The starting design is a helical minibinder of 77 residues, set against UDP-3-O-[3-hydroxymyristoyl] glucosamine N-acyltransferase from Microbacterium, or possibly one domain of it. Every structure and binding outcome described here is computed rather than measured.

Target sequence: MGKNYVDIENERGETLRYRKHSNGRGLIAHGAKVHASAMIEAGAYIEPGAHVGAGARIGHGVWVEHDATIGPDVLIAPHAHIASQAAIGAGAKIGVRTYIGERAQVAIGSLIGDDETIQDGEHVATDRRGLRLAA

Starting binder: MDLEEIKKRIEYFLEIAEKNDGERADEIREIAENAMNKFEELEAEGDKESAKAERLIKPIKFLLRRAENYLKQLESE

Folding the sequences together gives this model.
């Protein structure tokens, strides 16, 4: 068993400290706010300023970039990438390897499939079967 | 950094992970495999200057930086 934290030097030479989350052992950067009931799987990273709501489940290898907001009860499948300042509405489900672009907004309860790309700044909503609703 | 250099670095970390045991080697392996998956997606992208290609390069560089940090820890053991 290693340390409860890891320090990573970013491209600007600044050292960022991540701590292991008690529910799932994923890495939470200093400055992120993650509800204790959220599950953050090993291999996932939650960056500074990001918020993760109660009951959310963040899969293995997911990268939640700075200032992104993950609503309660959101499911994010493995290897997805939530770019900076993206907002994922409560109860939404994000498929494996899917990219949610910078500042994108995914509406409450939406189902975004595997290997999808939601563009930067895009506002997306789906019905309960995952069919895209018109903007 | 060009794509060939990126691939060589990912392959280097995979080799390090295969020749070592322990928690830190396991972390490097996981990181390098994740990076390789993203690199393969990047290789399939026809336009290497597209927004999609750019969105794949960013997490690859992030992962490589993480692997370097774990490698330093492994070497200090």
């Amino acid at each position: 068993m290693g340390k409860n934290y890891v320090d990573i030097e970013n491209e600007r030479g600044e050292t960022l400290r991540y701590r292991k989350h008690s529910n799932g052992r994923g890495l939470i950067a200093h400055g992120a706010k993650v509800h204790a009931s959220a599950m953050i799987e090993a291999g996932a990273y939650i960056e500074p300023g990001a918020h993760v709501g109660a009951g959310a489940r963040i899969g293995h290898g997911v990268w939640v970039e700075h200032d992104a907001t993950i609503g309660p009860d959101v499911l994010i499948a493995p290897h997805a990438h939530i770019a900076s300042q993206a907002a994922i509405g409560a109860g939404a489900k994000i498929g494996v390897r899917t990219y949610i672009g910078e500042r994108a907004q995914v509406a409450i309860g939406s189902l975004i499939g595997d290997d999808e790309t939601i563009q930067d700044g895009e506002h997306v909503a789906t019905d309960r079967r995952g069919l895209r609703l018109a903007a | 950094m060009d794509l060939e250099e990126i691939k060589k670095r990912i392959e280097y970390f995979l080799e390090i992970a295969e020749k070592n045991d322990g928690e830190r080697a396991d972390e490097i392996r996981e990181i390098a495999e994740n990076a390789m998956n993203k690199f393969e997606e990047l290789e399939a992208e026809g336009d290497k200057e597209s927004a999609k290609a750019e969105r794949l390069i960013k997490p690859i560089k992030f992962l490589l930086r993480r692997a370097e940090n774990y490698l330093k820890q492994l070497e200090s053991e």

The binder meets the target with its second and third helices. Helix 2 reaches the target's Lys20, His60 and His79. Helix 3 runs across target strands and loops, from Tyr99 and Thr117, past Trp63 and Tyr45, to Ile8 through Glu11. Each step makes one substitution in the parent, the best design up to that point.

We begin with Arg55→Ile, in helix 3. The arginine rests against the target's Tyr99 and hydrogen-bonds to Thr117. The variant is predicted to grip about as firmly as the parent, which is retained. Isoleucine gives up the hydrogen bond but still touches Tyr99, suggesting that nonpolar contact with the ring can suffice.

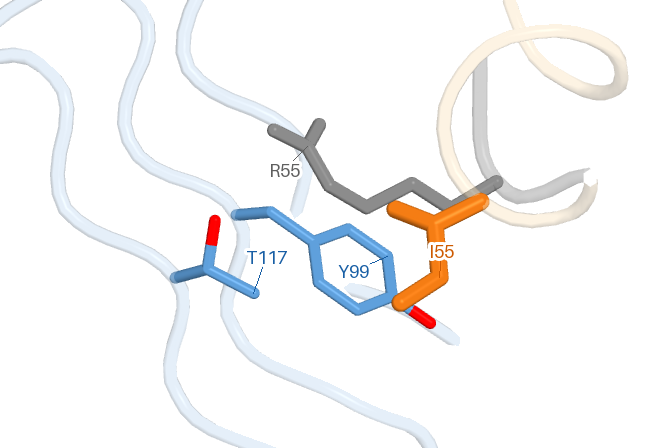
Arg55→Ile beside target Tyr99 and Thr117, with the old side chain gray, the new one orange and target residues blue. These views use one predicted model apiece and draw its polar contacts as dashes; the text goes by what most predictions agree on, which may be fewer bonds.

Next is Glu30→Ile, in helix 2, where the glutamate lies against the target's His60. The variant is predicted to bind far better and becomes the parent. Isoleucine itself only grazes the target's Gly43, but farther along the helix, Asn34 gains a hydrogen bond to the Gly43 backbone, Asn37 meets the target's His79, and Lys38 bonds to that histidine's backbone. The benefit may be indirect, with removal of the charge letting the helix settle differently.

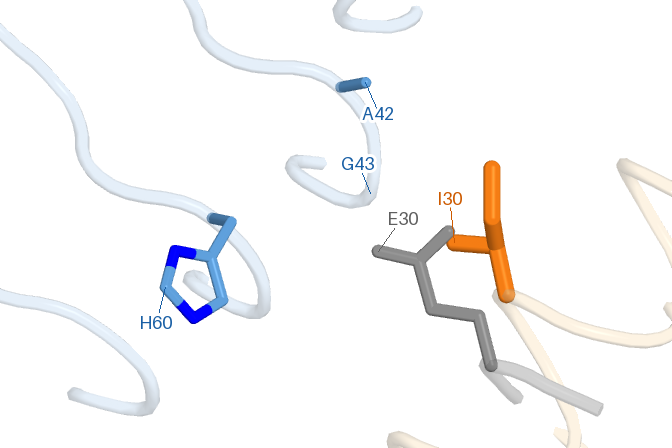
Glu30→Ile with target Ala42, Gly43 and His60.

Arg55→Glu reverses the charge beside the target's Tyr99 and Thr117. The change sharply decreases predicted affinity, and the variant has no reliable placement on the target. A short, acidic side chain is probably a poor partner for the tyrosine ring.

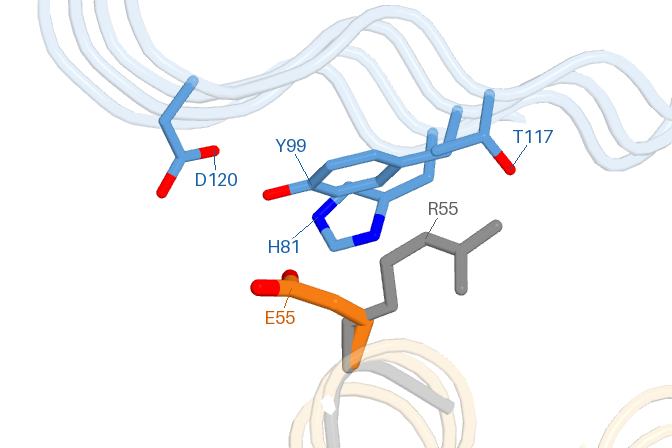
Arg55→Glu, laid onto the parent's pose, with target His81, Tyr99, Thr117 and Asp120.

Arg55→His puts a ring at the same Tyr99 and Thr117 site. In predicted binding, this is a step backward. Histidine still touches Tyr99 but misses Thr117, and the binder's Asn34 and Asn37 lose their contacts with Gly43 and His79. Isoleucine also lacks the Thr117 bond, so that loss alone is an unlikely explanation.

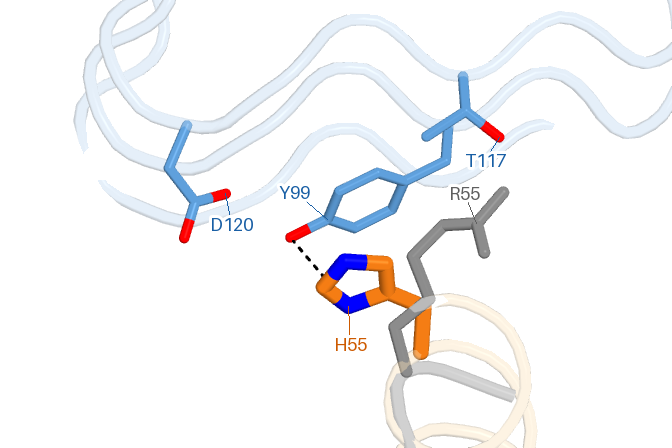
Arg55→His with target Tyr99, Thr117 and Asp120.

Phe62→Tyr adds a hydroxyl to a helix 3 ring that nestles among the target's Tyr45, Glu47 and Trp63. It is predicted to be highly detrimental, and no dependable binding arrangement emerges. The site may have no room for the hydroxyl, or no partner to repay its burial.

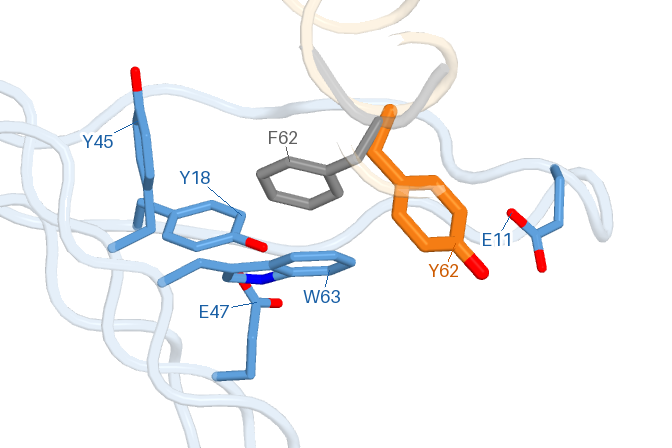
Phe62→Tyr, laid onto the parent's pose, with target Glu11, Tyr18, Tyr45, Glu47 and Trp63.

Tyr70→Arg changes a helix 3 residue that touches the target's Val6. It yields a binder expected to grip more firmly, and this becomes the parent, carrying Ile30 along. Arginine keeps the Val6 contact, while the binder's Asn34 loses its bond to Gly43. These contacts do not explain the gain.

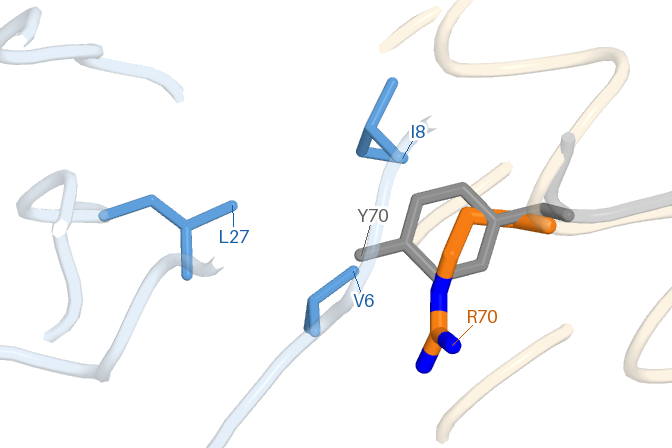
Tyr70→Arg with target Val6, Ile8 and Leu27.

Phe62→Ala removes the ring that lies among the target's Tyr45, Glu47 and Trp63. In the model, the variant performs far worse than the parent. Alanine reaches only Trp63. The binder's Ile30 and Asn34 pick up contacts, but Asn37, Glu41 and Arg66 lose theirs with the target's His79, Arg97 and Tyr18, respectively. Together with the tyrosine result, this suggests a site closely fitted to phenylalanine.

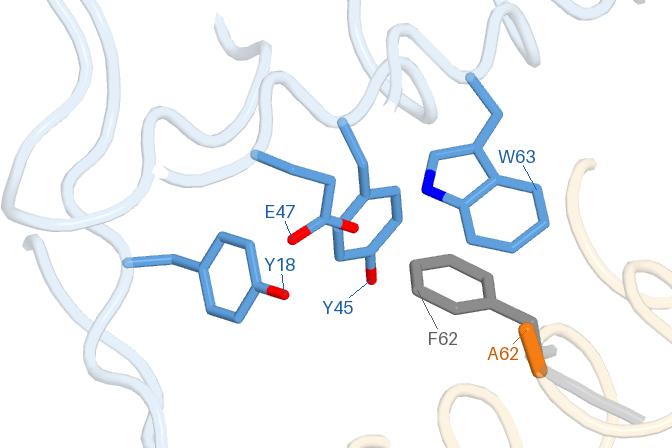
Phe62→Ala with target Tyr18, Tyr45, Glu47 and Trp63.

Arg65→Trp replaces a helix 3 side chain that runs along the target's Asn10 and Glu11. The substitution greatly lowers computed affinity. Tryptophan retains only the Glu11 contact. A flexible, positive side chain plausibly suits this polar, acidic stretch better than a rigid ring, even without a salt bridge.

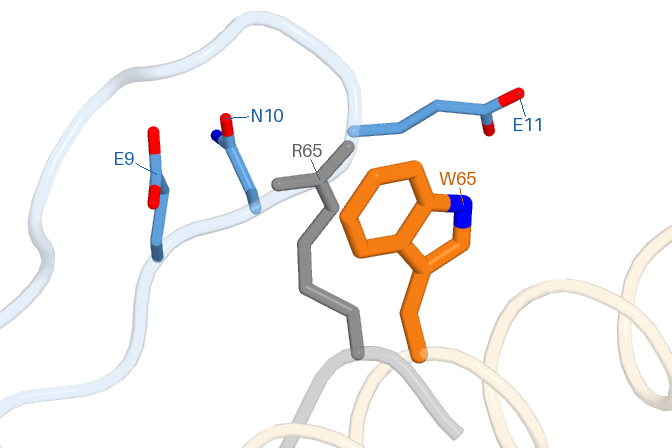
Arg65→Trp with target Glu9, Asn10 and Glu11.

Lys58→Ala trims a helix 3 lysine that lies against the target's Trp63 and forms salt bridges with Glu65 and Glu102. The prediction is a large step backward, with the binder's position left uncertain. Alanine supplies neither a long hydrocarbon stem for the tryptophan nor a charge for the glutamates, and either loss could matter.

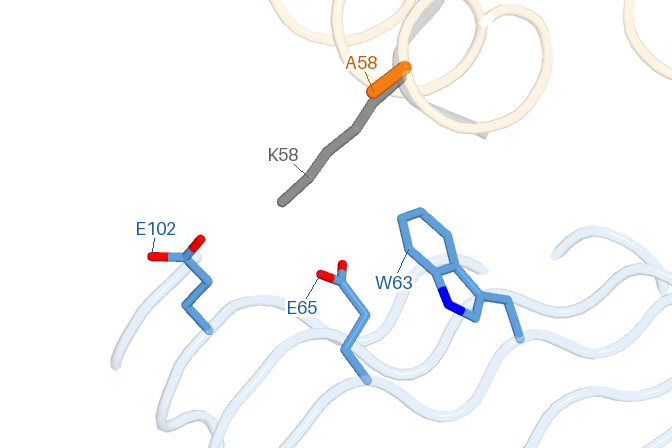
Lys58→Ala, laid onto the parent's pose, with target Trp63, Glu65 and Glu102.

Lys38→Ala shortens the helix 2 residue that hydrogen-bonds to the backbone of the target's His79. It is predicted to be very harmful to binding, and the variant finds no convincing seat. A methyl group cannot donate that bond, which may help hold helix 2 in place.

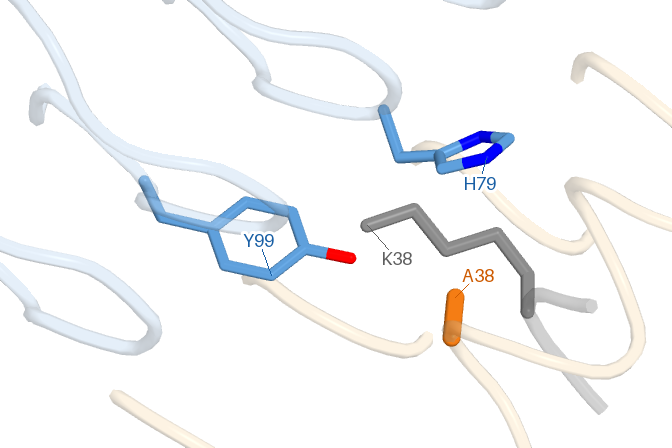
Lys38→Ala with target His79 and Tyr99.

Arg65→Tyr returns to the arginine beside the target's Asn10 and Glu11. The resulting binder is modelled as gripping much less firmly. Tyrosine keeps both contacts, and the binder's Asn34 gains bonds to His79 and the Gly61 backbone, but Asn37 and Glu41 part from His79 and Arg97. As with tryptophan, the missing charge or flexibility may be responsible: touching the same residues does not guarantee an equivalent interaction.

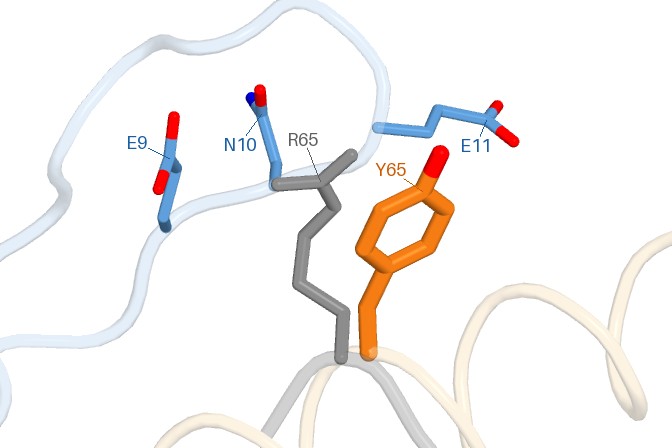
Arg65→Tyr with target Glu9, Asn10 and Glu11.

Arg55→Asn alters a residue that, in this parent, touches only the target's Tyr99. The variant is predicted to perform far worse, and its placement is unreliable. Although the parents differ, the results at this position suggest that Tyr99 favors hydrocarbon surface, which arginine's stem and isoleucine offer more readily than the shorter polar side chains.

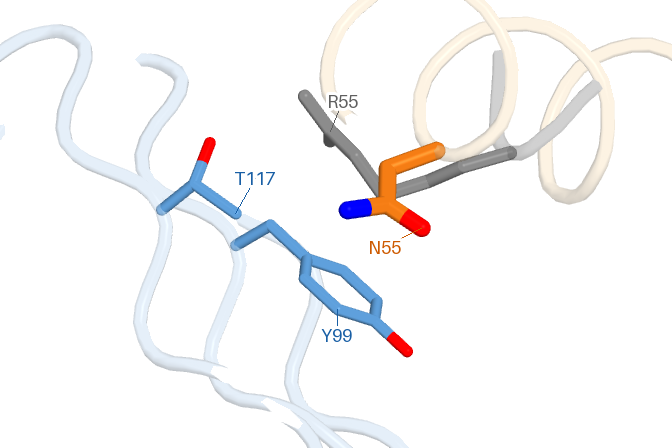
Arg55→Asn with target Tyr99 and Thr117.

Glu41→Asp removes a methylene from a helix 2 residue that touches the target's Arg97 and sits near the like-charged Asp115. Predicted affinity falls steeply. Aspartate makes no lasting target contact, and the binder's Asn37 and Phe62 lose touch with His79 and Glu47. Since the charge is unchanged, reach is the likely issue.

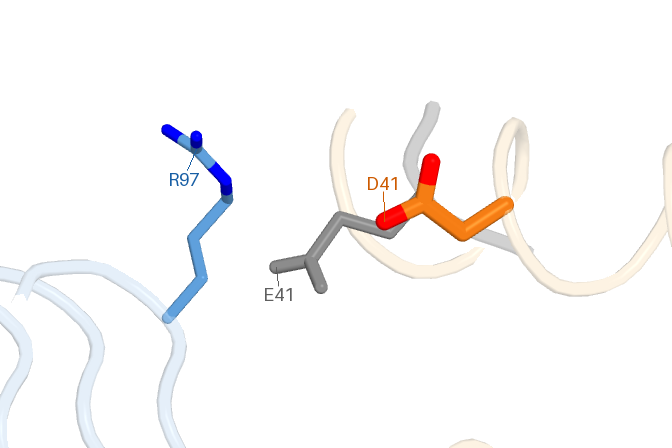
Glu41→Asp with target Arg97.

Lys38→Ser places a small hydroxyl where lysine bonds to the backbone of the target's His79. For computed binding, this is a major setback, with no well-defined docking. Serine can donate a hydrogen bond, but like alanine it is short and uncharged, so lysine's length or charge seems to be needed.

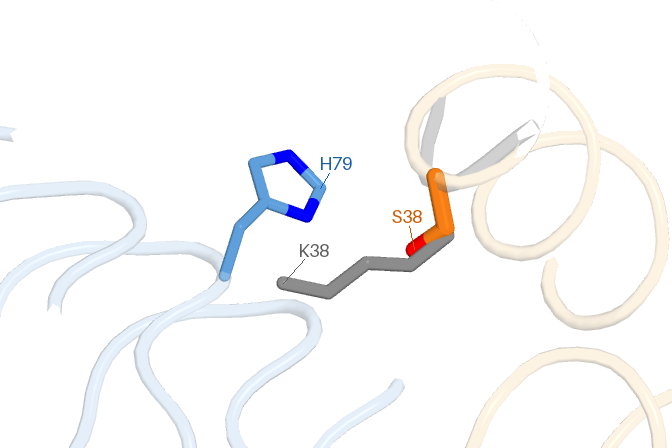
Lys38→Ser, laid onto the parent's pose, with target His79.

Lys58→Arg keeps the positive charge that meets the target's Trp63, Glu65 and Glu102. It is predicted to be strongly detrimental. Arginine retains only the Glu65 salt bridge. The binder's Asn34 and Pro59 gain contacts with His79 and His81, while Asn37, Glu41 and Phe62 lose His79, Arg97 and Glu47. Charge alone appears insufficient: like alanine, arginine may fail to reproduce lysine's fit along Trp63.

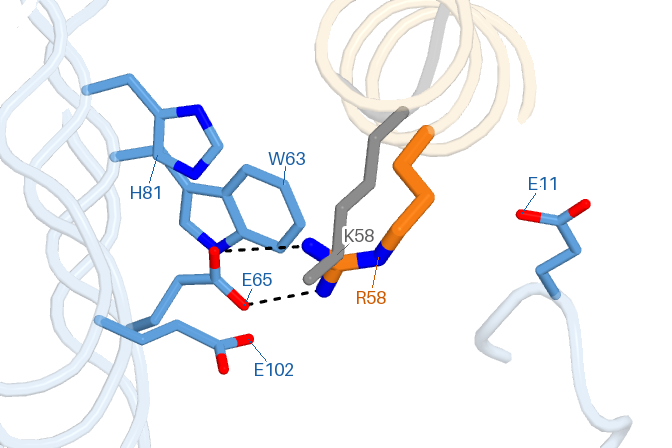
Lys58→Arg with target Glu11, Trp63, Glu65, His81 and Glu102.

Glu23→Gln neutralizes a helix 2 residue that forms a salt bridge with the target's Lys20. This yields a binder expected to hold less firmly than the parent. Glutamine touches the target's Met1 instead. Because the two side chains are nearly the same size, the lost charge pairing is the probable cause.

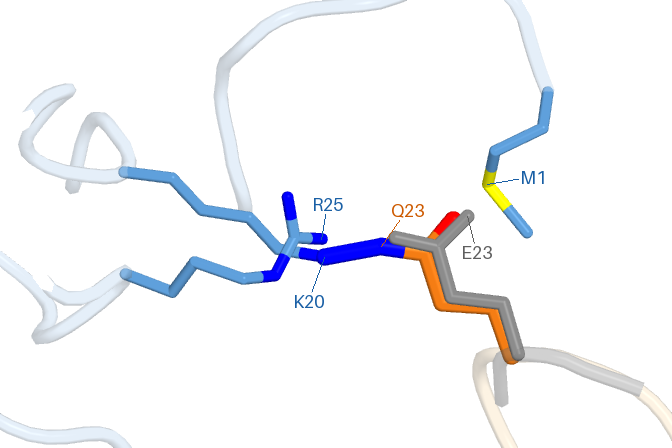
Glu23→Gln with target Met1, Lys20 and Arg25.

Pro59→Phe replaces a helix 3 proline that touches the target's Trp63. The variant is predicted to bind better than the parent and is carried forward. Phenylalanine contacts both Trp63 and the target's His81, and the binder's Lys38 now also lies against His79, although Lys58 loses its salt bridge to Glu102. The larger ring probably fills the space between the aromatic neighbors, and removing proline may also steady the helix.

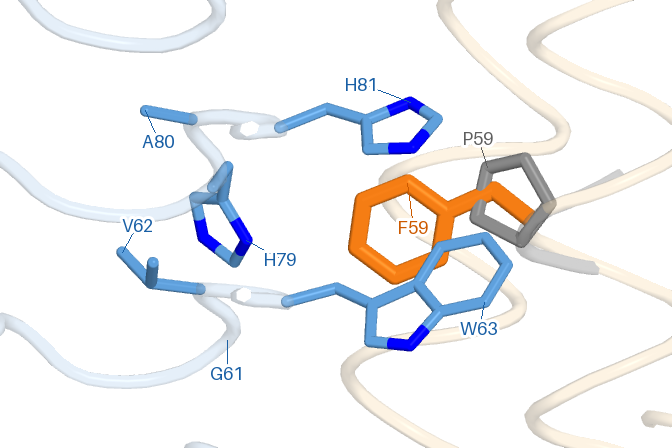
Pro59→Phe with target Gly61, Val62, Trp63, His79, Ala80 and His81.

The best design overall combines Glu30→Ile, Tyr70→Arg and Pro59→Phe. It is predicted to bind far better than the starting design, and its interface is modelled with confidence.

Final binder: MDLEEIKKRIEYFLEIAEKNDGERADEIRIIAENAMNKFEELEAEGDKESAKAERLIKFIKFLLRRAENRLKQLESE

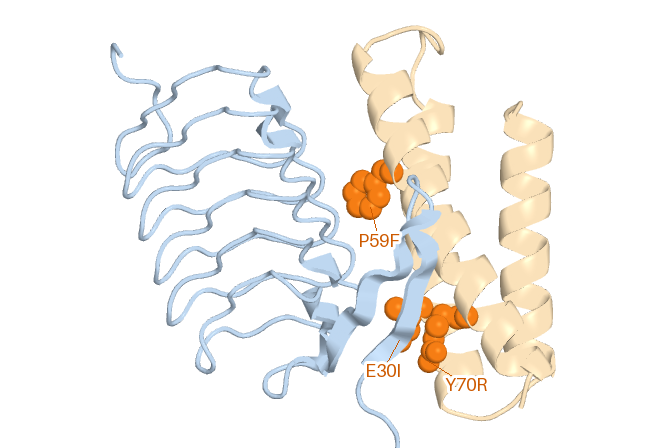
The final complex, with the target pale blue, the binder pale orange and the side chains that differ from the start as orange spheres.

For this target, the predictions favor an aromatic center on helix 3: Phe59 against the target's Trp63 and His81, and Phe62 among Tyr45, Glu47 and Trp63. Beside them, binder position 58 prefers lysine, which lies along Trp63 and pairs with Glu65. Position 55 appears to need hydrocarbon surface against Tyr99, and arginine is favored at 65, by Asn10 and Glu11, and at 70, by Val6. The binder's Arg66, Asn69 and Gln73 extend the interface along the target's strands, though their contributions are untested.

On helix 2, the predictions favor isoleucine over glutamate at 30, along with side chains that reach their target partners: Glu23 for Lys20, Lys38 for the His79 backbone and Glu41 for Arg97. They argue against shortening 38 or 41, neutralizing 23, putting shorter polar residues at 55 or aromatic rings at 65, and shrinking 58 or 62. Even conservative substitutions, such as Lys58→Arg, Phe62→Tyr and Glu41→Asp, are expected to be costly on this surface.